Designing a minibinder for a response regulator receiver protein

The starting design is a 91-residue minibinder that lays its fourth strand and second helix against its target, a response regulator receiver protein from Pseudomonadota. All structures and binding outcomes described here are computed rather than measured.

Target sequence: MLVEDNHSDQVMVERALEDGKIACDLTILPNGQKALESLRDMLLSDSLPDLVLMDINMPVMDGKQTLQEIRADLELKHLPVVMLTTSNREKDVIESYRLGVNAYLTKPVLDSQFIKTIQQLENFWFELVVLPNKIK

Starting design: PSLEEFVLRRVERLLEEYPDGFEVEVDFEGYSVTSYVAPDEDENGPGYLLQVLIRFIDVPDGGVVFFRVFLPSKSLIEKAIKHIVEIVELQ

The two are predicted to dock like this:
């Protein structure tokens, strides 16, 4: 799942995952409120995502508020959440850490580095978390 | 020595000396690296909690990279650090 309001960044994530080595389904939501609604529907259909990529700065409901809601829900609190954002403020990192984020990264400025970052995040979670738990 | 090699050597050594867990903070070539490793468990059973915080100390309000992940086996710690460092180097 990708929670991102910026269309250019949505396209970059789509391209990174299409060119990646791991086949994955991508669901794109434009803000935190839509993301929470979708997660609750996915919970009812037993189709929760393996990873949530989320930006902090979004309209309606920002990424820190969205993470707080995810961690407050007993059925969603285990979801891996990665903040990938333009914000590098120490305040935002500390607050995300306290809210229980699984990773926090700044979006690279260059498109090629952005794409590689998404591919490395996909490889990281799939190889280190998804596969080992699936086998056992 | 690379950042990856520096972090891995420290983490592997300390995990042998402190099997119950450790936290270490070191500075390396403009990075401040804090590594935390401890035995833990999740809904699927026992494993290890890995936390890595990397600060870019030569840049005011520089970027920070943070990872907190549960790993189902000790053997995955080295692989996790390699991936984390690769992501950091794209920043």
């Amino acid at each position: 799942m990708l929670v991102e309001d910026n269309h250019s960044d949505q396209v970059m994530v789509e391209r990174a995952l299409e060119d990646g080595k791991i086949a994955c389904d991508l669901t794109i939501l434009p803000n935190g409120q839509k993301a929470l609604e979708s997660l609750r529907d996915m919970l009812l259909s037993d189709s929760l995502p393996d990873l949530v990529l989320m930006d902090i700065n979004m309209p309606v409901m920002d990424g820190k508020q969205t993470l707080q809601e995810i961690r407050a829900d007993l059925e969603l609190k285990h979801l891996p959440v990665v903040m990938l954002t333009t914000s590098n403020r120490e305040k935002d990192v500390i607050e995300s850490y306290r809210l229980g984020v699984n990773a926090y990264l700044t979006k690279p400025v260059l498109d090629s580095q952005f794409i590689k970052t998404i591919q490395q995040l996909e490889n990281f979670w799939f190889e280190l978390v998804v596969l080992p738990n699936k086998i056992k | 020595p690379s950042l990856e090699e520096f972090v891995l050597r420290r983490v592997e050594r300390l995990l042998e000396e402190y099997p119950d867990g450790f936290e270490v903070e070191v500075d390396f070539e403009g990075y401040s690296v804090t590594s935390y490793v401890a035995p833990d468990e999740d809904e699927n059973g026992p494993g290890y909690l890995l936390q890595v915080l990397i600060r870019f100390i030569d840049v005011p309000d520089g970027g920070v990279v943070f990872f907190r992940v549960f790993l189902p086996s000790k053997s995955l710690i080295e692989k996790a650090i390699k991936h984390i460092v690769e992501i950091v180097e794209l920043q």

Target residues are always labelled as such, and all others are the binder's. Strand 4 pairs with the target backbone, Phe66 hydrogen bonding to target Tyr104 and Arg68 to target Asn102. Between them, Phe67 fills a hydrophobic patch that includes target Leu105, Leu121 and Phe124. Helix 2 covers the target helix from Lys116 to Leu128, while Arg55 and Lys79 form salt bridges with target Glu90 and Glu127, respectively.

What happens if the first mutant combines Arg55 to Asp, Phe67 to Thr and Ala80 to Phe?

Prediction: It scores far below the start and is dropped. No reliable bound arrangement emerges, so any explanation rests on the old contacts. Asp55 may repel target Glu90, Thr67 may underfill the hydrophobic patch, and Phe80 may crowd target Phe124.

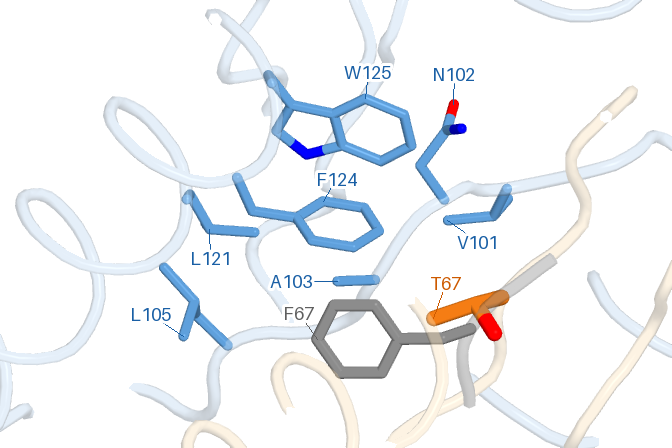
Phe67 to Thr near target Leu105, Leu121 and Phe124, with the old side chain gray, the new one orange and target residues blue. Dashes in these pictures mark polar contacts in a single prediction; only those that persist from model to model count as bonds in the text.

What does Phe56 to Asp, in strand 3, do?

Prediction: The substitution is predicted to be beneficial and is carried forward. Neither side chain holds a contact with the target, so the effect is presumably indirect. Val64 gains a backbone hydrogen bond with target Thr106, and both Gly62 and Val64 engage target Asn88, although Arg68 gives up a hydrogen bond to target Asn102.

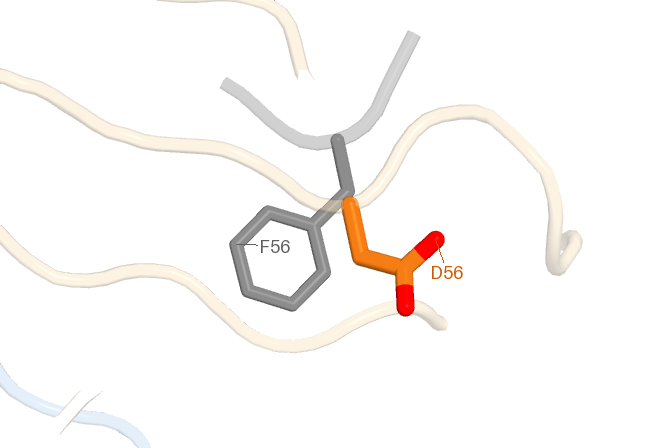
Phe56 to Asp, with no target residue close enough to draw.

How does Val64 to Ile, in strand 4, fare?

Prediction: It is neutral, and Val64 stays. Isoleucine keeps the same contacts with target Asn88 and Val93 and the same hydrogen bonds to target Thr106. Both residues are beta-branched and suit a strand, and the extra carbon seems to add nothing.

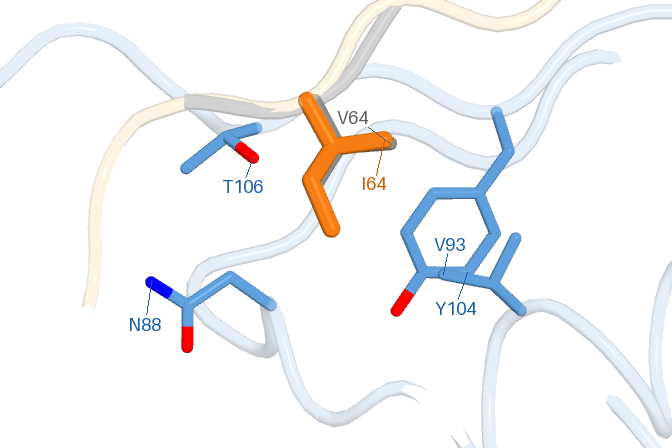
Val64 to Ile beside target Asn88, Val93, Tyr104 and Thr106.

What follows from Gly62 to Ala, Leu71 to Trp and Leu90 to Tyr together?

Prediction: Computed affinity is far lower than for the best design so far, and the mutant cannot be placed on the target with confidence. Previously, the loop backbone at Gly62 bonded to target Asn88, Leu71 in strand 4 grazed target Leu128, and Leu90 in helix 2 rested on target Lys116 and Thr117. Every substitution adds bulk, so crowding is plausible, but none can be singled out.

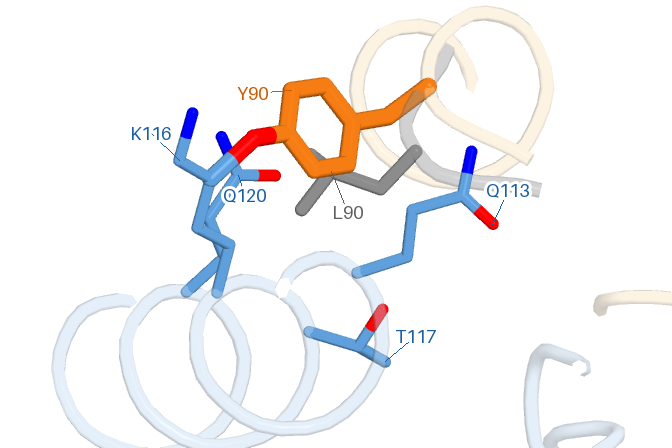
Leu90 to Tyr near target Gln113, Lys116, Thr117 and Gln120.

What about Gly62 to Asn, Pro72 to Thr and Leu90 to Lys?

Prediction: The mutant scores below the best design so far. Asn62 still bonds to target Asn88, and Thr72 keeps its loop against target Pro132. Lys90, however, loses leucine's packing with target Lys116 and Thr117. Like charges may repel there, though the other substitutions could also contribute.

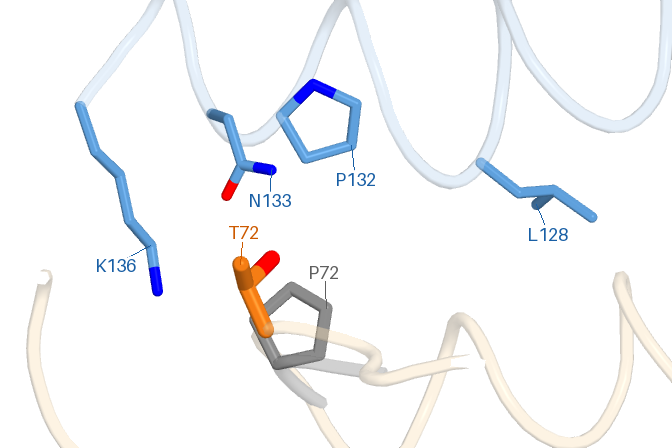
Pro72 to Thr near target Leu128, Pro132, Asn133 and Lys136.

How do Asp61 to Phe, Leu90 to Met and Gln91 to Leu work together?

Prediction: The combination is deleterious. Phe61 lies against target Asn88 and Glu90, Met90 against target Lys116 and Gln120, and Leu91 against target Pro108. Meanwhile, the loop's hydrogen bonds to target Asn88 disappear, as do those from residues 64 and 91 to the backbone of target Thr106. The new packing apparently fails to make up for them.

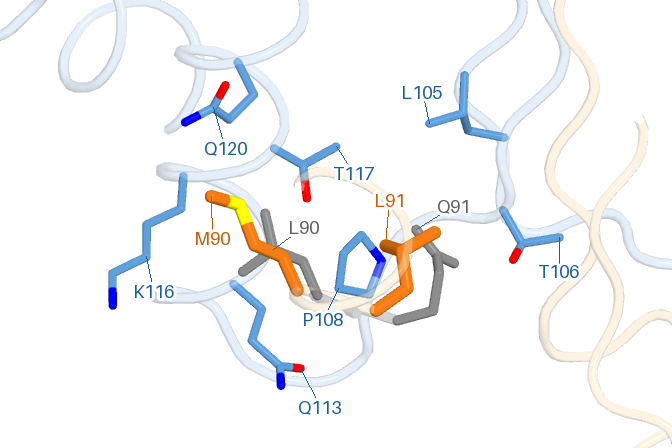
Leu90 to Met and Gln91 to Leu near target Thr106, Pro108, Lys116 and Gln120.

What is the effect of Asn44 to His, Asp61 to Leu and Arg68 to Gln?

Prediction: Modelled affinity is much lower. In the loops, His44 only brushes the target and Leu61 keeps the backbone bond to target Asn88, while Gln68 still pairs with target Asn102. Val64 loses some hold on target Asn88 and Thr106, and His83 its bond to target Gln120, but these changes do not clearly explain so large a drop.

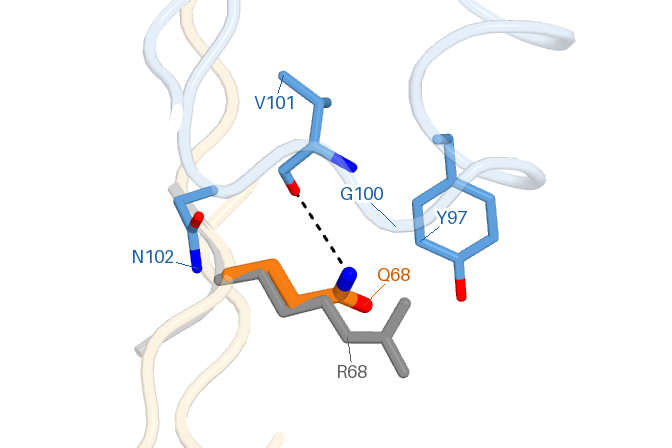
Arg68 to Gln beside target Tyr97, Val101 and Asn102.

Does His83 to Tyr, in helix 2, make a difference?

Prediction: It scores level with the best design so far and is not kept. Either ring lies against target Asn123 and Phe124 and hydrogen bonds to target Glu127. A hydrogen bond to target Gln120 becomes a packing contact, apparently an even trade.

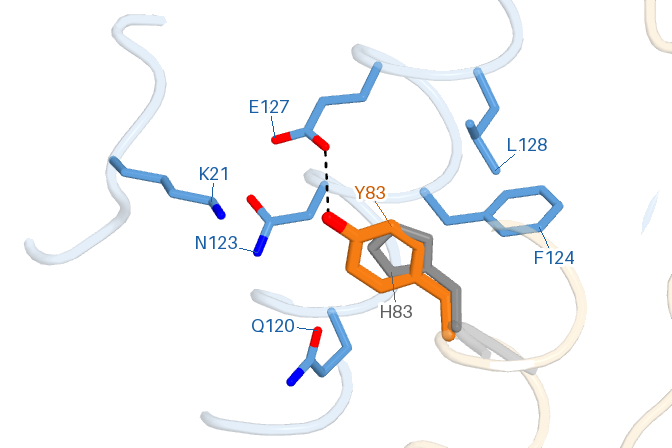
His83 to Tyr near target Gln120, Asn123, Phe124 and Glu127.

What comes of Phe22 to Tyr, in a loop?

Prediction: Expected affinity is higher, and this becomes the best design so far, with Tyr22 joining Asp56. Neither ring has a lasting contact with the target, so the contacts do not explain the gain.

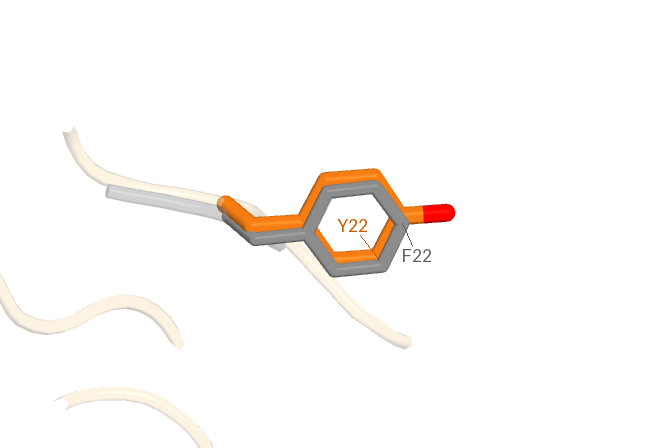
Phe22 to Tyr, with no target residue within drawing range.

How does the charge reversal Glu86 to Lys, in helix 2, turn out?

Prediction: It is neutral, and Glu86 remains. Lysine loses the hydrogen bond to target Gln120 but still leans on that residue, suggesting that neither the bond nor the charge matters much.

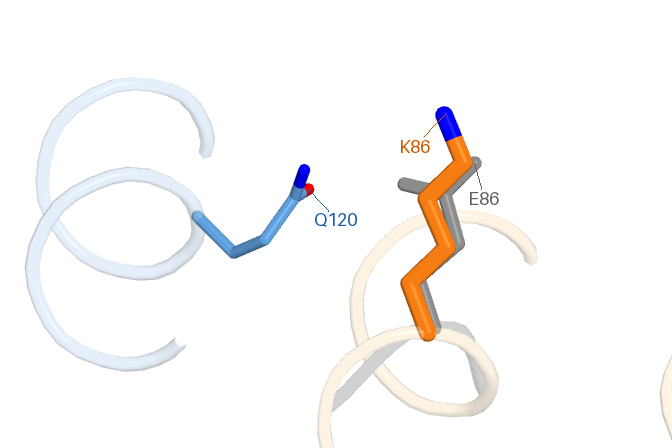
Glu86 to Lys beside target Gln120.

What does Asp61 to Asn do in the loop before strand 4?

Prediction: Computed affinity is about the same, so Asp61 stays. In the best design so far, aspartate only skims target Asn88. Asparagine makes a backbone hydrogen bond to it, with no evident benefit.

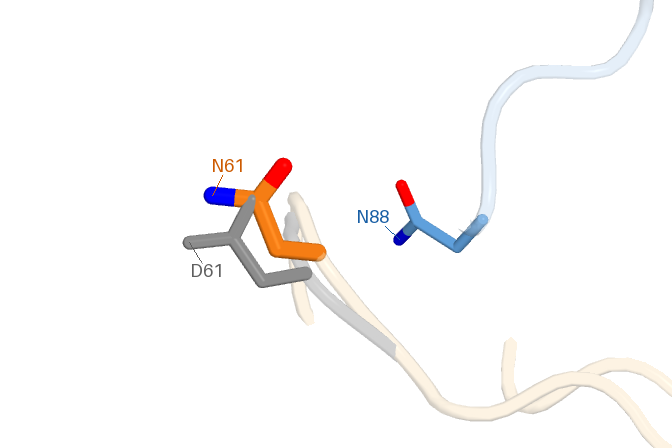
Asp61 to Asn beside target Asn88.

What happens with Pro39 to Leu, Gln51 to Glu and His83 to Met?

Prediction: The mutant scores above the best design so far, and all three substitutions are carried forward. Position 39, in strand 2, has no stable target contact either way. In strand 3, Gln51 hardly reached target Tyr97, whereas Glu51 packs and hydrogen bonds with it, as suits a carboxylate beside a tyrosine hydroxyl. Met83 gives up histidine's hydrogen bonds but adds hydrophobic contact with target Leu128, and Lys79 regains its salt bridge to target Glu127. This mutant alone cannot divide the credit.

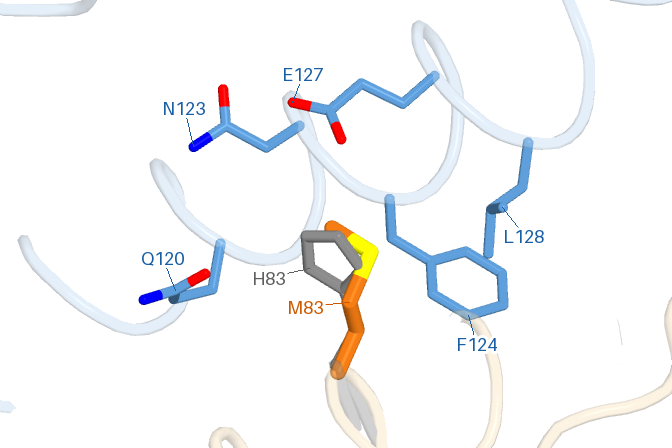
His83 to Met near target Asn123, Phe124, Glu127 and Leu128.

How does Ile87 to Leu, in helix 2, compare?

Prediction: The substitution is neutral and is left out. Leucine reaches target Leu105 and Thr117 as well as target Gln120, but Arg68 loses a bond to target Val101 and Pro72 leaves target Pro132. Gains and losses may cancel.

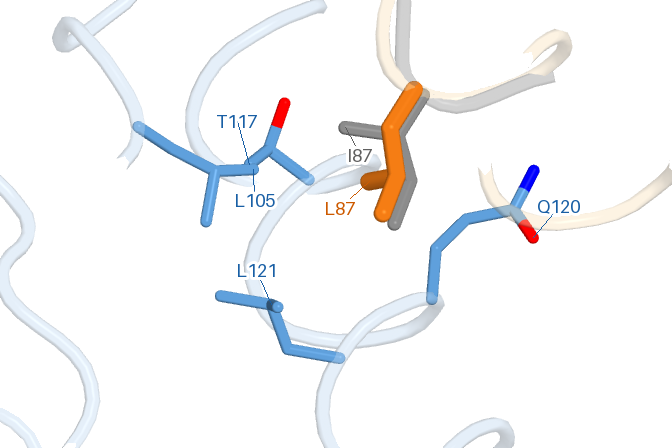
Ile87 to Leu among target Leu105, Thr117, Gln120 and Leu121.

What results from Arg68 to Val, in strand 4?

Prediction: It is predicted to be deleterious. Valine preserves the backbone pairing with target Asn102 and still touches target Tyr97. Its short, nonpolar side chain cannot replace arginine's hydrogen bonds to the backbone of target Tyr97 and Val101, which probably contributes to the loss.

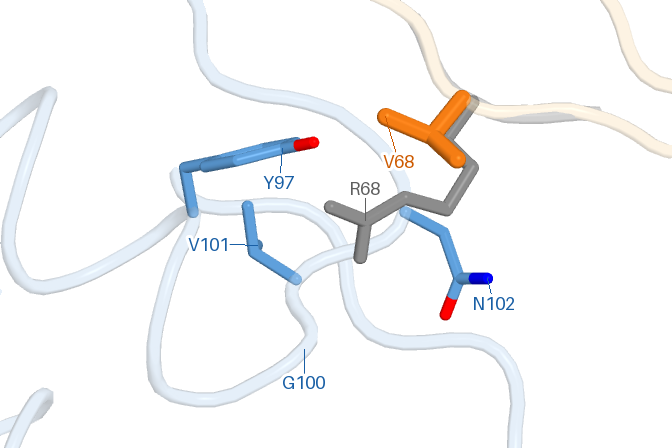
Arg68 to Val beside target Tyr97, Val101 and Asn102.

What about Gly63 to Ala, just before strand 4?

Prediction: Modelled affinity is lower. Both residues make only glancing contact with target Thr106, and contacts elsewhere are both gained and lost, leaving no clear explanation. The loop may need a backbone shape that glycine adopts more easily.

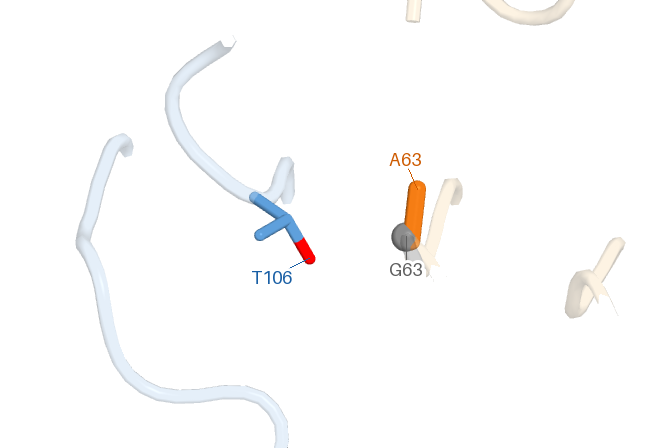
Gly63 to Ala beside target Thr106.

How does strand 4 respond to Val65 to Tyr?

Prediction: This mutant scores below the best design so far. Tyrosine meets target Leu105 as valine did, but Val64 loses packing with target Tyr104 and Thr106, and Phe67 with target Leu121. The larger ring may unseat its neighbours.

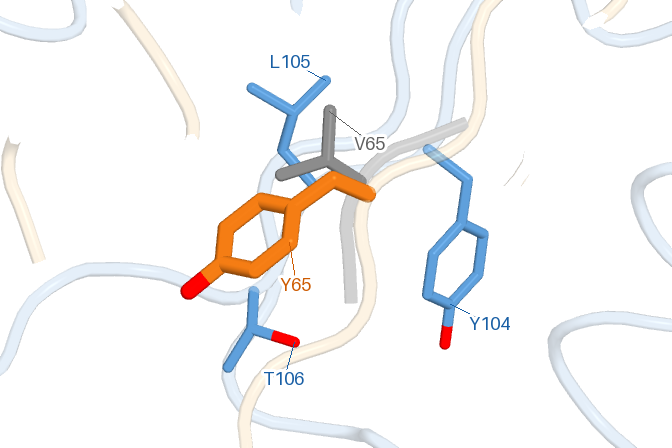
Val65 to Tyr near target Tyr104, Leu105 and Thr106.

Does Glu51 to Asp change anything?

Prediction: It is deleterious. Aspartate keeps the charge but is one carbon shorter, and it scarcely reaches target Tyr97. The hydrogen bond there goes, along with those from Arg68 to the backbone of target Tyr97 and Val101. Negative charge seems insufficient without the reach.

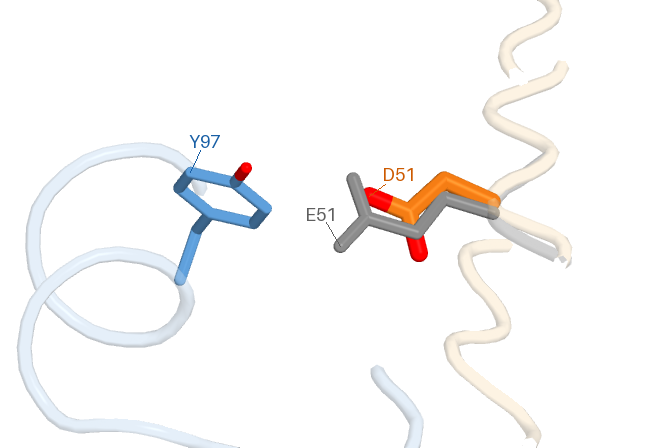
Glu51 to Asp beside target Tyr97.

What do Arg9 to Glu, Glu51 to Asn and Arg55 to Glu do together?

Prediction: Expected affinity is far lower. Position 9, in helix 1, has no persistent target contact before or after. Asn51, short like aspartate, loses the bond to target Tyr97. Glu55 loses arginine's light contacts with target Asn88, Glu90 and Val93, perhaps through repulsion between the glutamates. The share of each substitution is unknown.

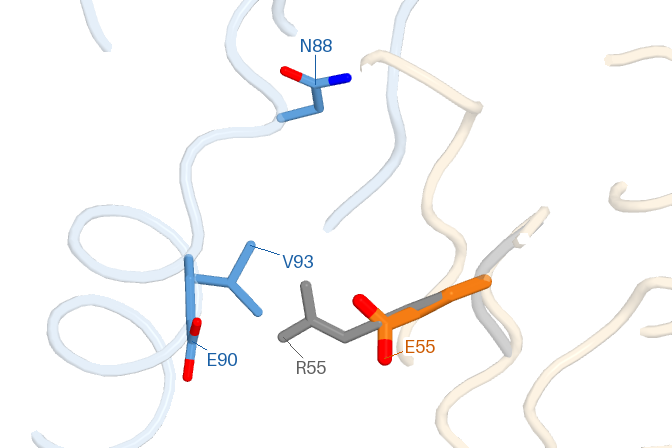
Arg55 to Glu near target Asn88, Glu90 and Val93.

What does Phe66 to Asp, in strand 4, do?

Prediction: It is strongly deleterious. The backbone bond with target Tyr104 survives, but the ring's packing against target Tyr97, Val101, Ala103 and Tyr104 is gone. A small charged group probably suits this largely nonpolar surface poorly, even with the strands still paired.

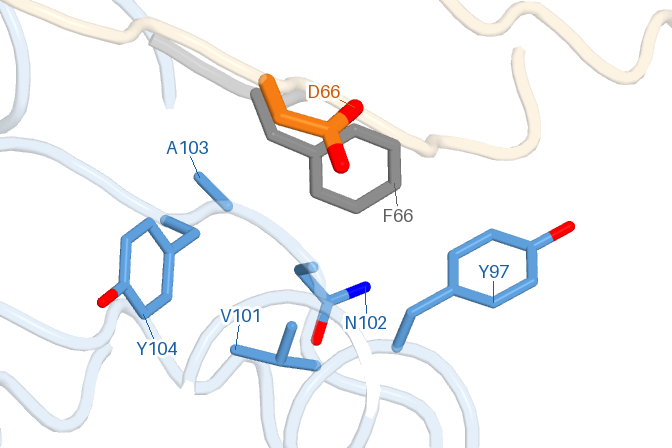
Phe66 to Asp among target Tyr97, Val101, Ala103 and Tyr104.

The best design overall carries Phe22 to Tyr, Pro39 to Leu, Gln51 to Glu, Phe56 to Asp and His83 to Met. It scores far above the start, and its interface is predicted with confidence.

Final design: PSLEEFVLRRVERLLEEYPDGYEVEVDFEGYSVTSYVALDEDENGPGYLLEVLIRDIDVPDGGVVFFRVFLPSKSLIEKAIKMIVEIVELQ

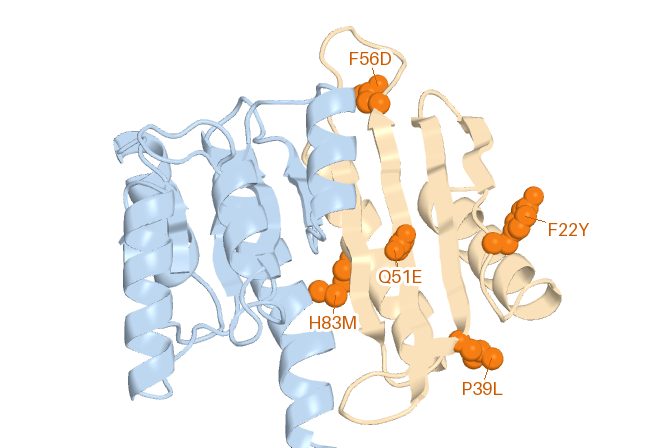
The final complex, with the target pale blue, the binder pale orange and side chains that differ from the start as orange spheres.

Against this target, the predictions favor a strand whose positions 64, 66 and 68 pair with the backbone of target Thr106, Tyr104 and Asn102. They favor valine or isoleucine at 64, compact valine at 65, phenylalanine at 66 and probably 67 to cover the hydrophobic patches, and arginine at 68 to reach the target backbone. Alongside, glutamate at 51 is long enough to bond with target Tyr97. On helix 2, the favored design sets nonpolar Leu76, Ala80, Met83 and Ile84 around target Phe124 and Leu128, Lys79 against target Glu127, and Leu90 against target Lys116 and Thr117. Tyr22 and Asp56 show that residues without direct contact can also raise predicted affinity.

The predictions argue against aspartate at 66, a shorter side chain at 51 or 68, and added bulk at 63 or 65. Less certainly, since the evidence comes from combined substitutions, they also disfavor an acidic residue at 55 near target Glu90, replacing Leu90, and trading the hydrogen bonds to target Thr106 for hydrophobic contact.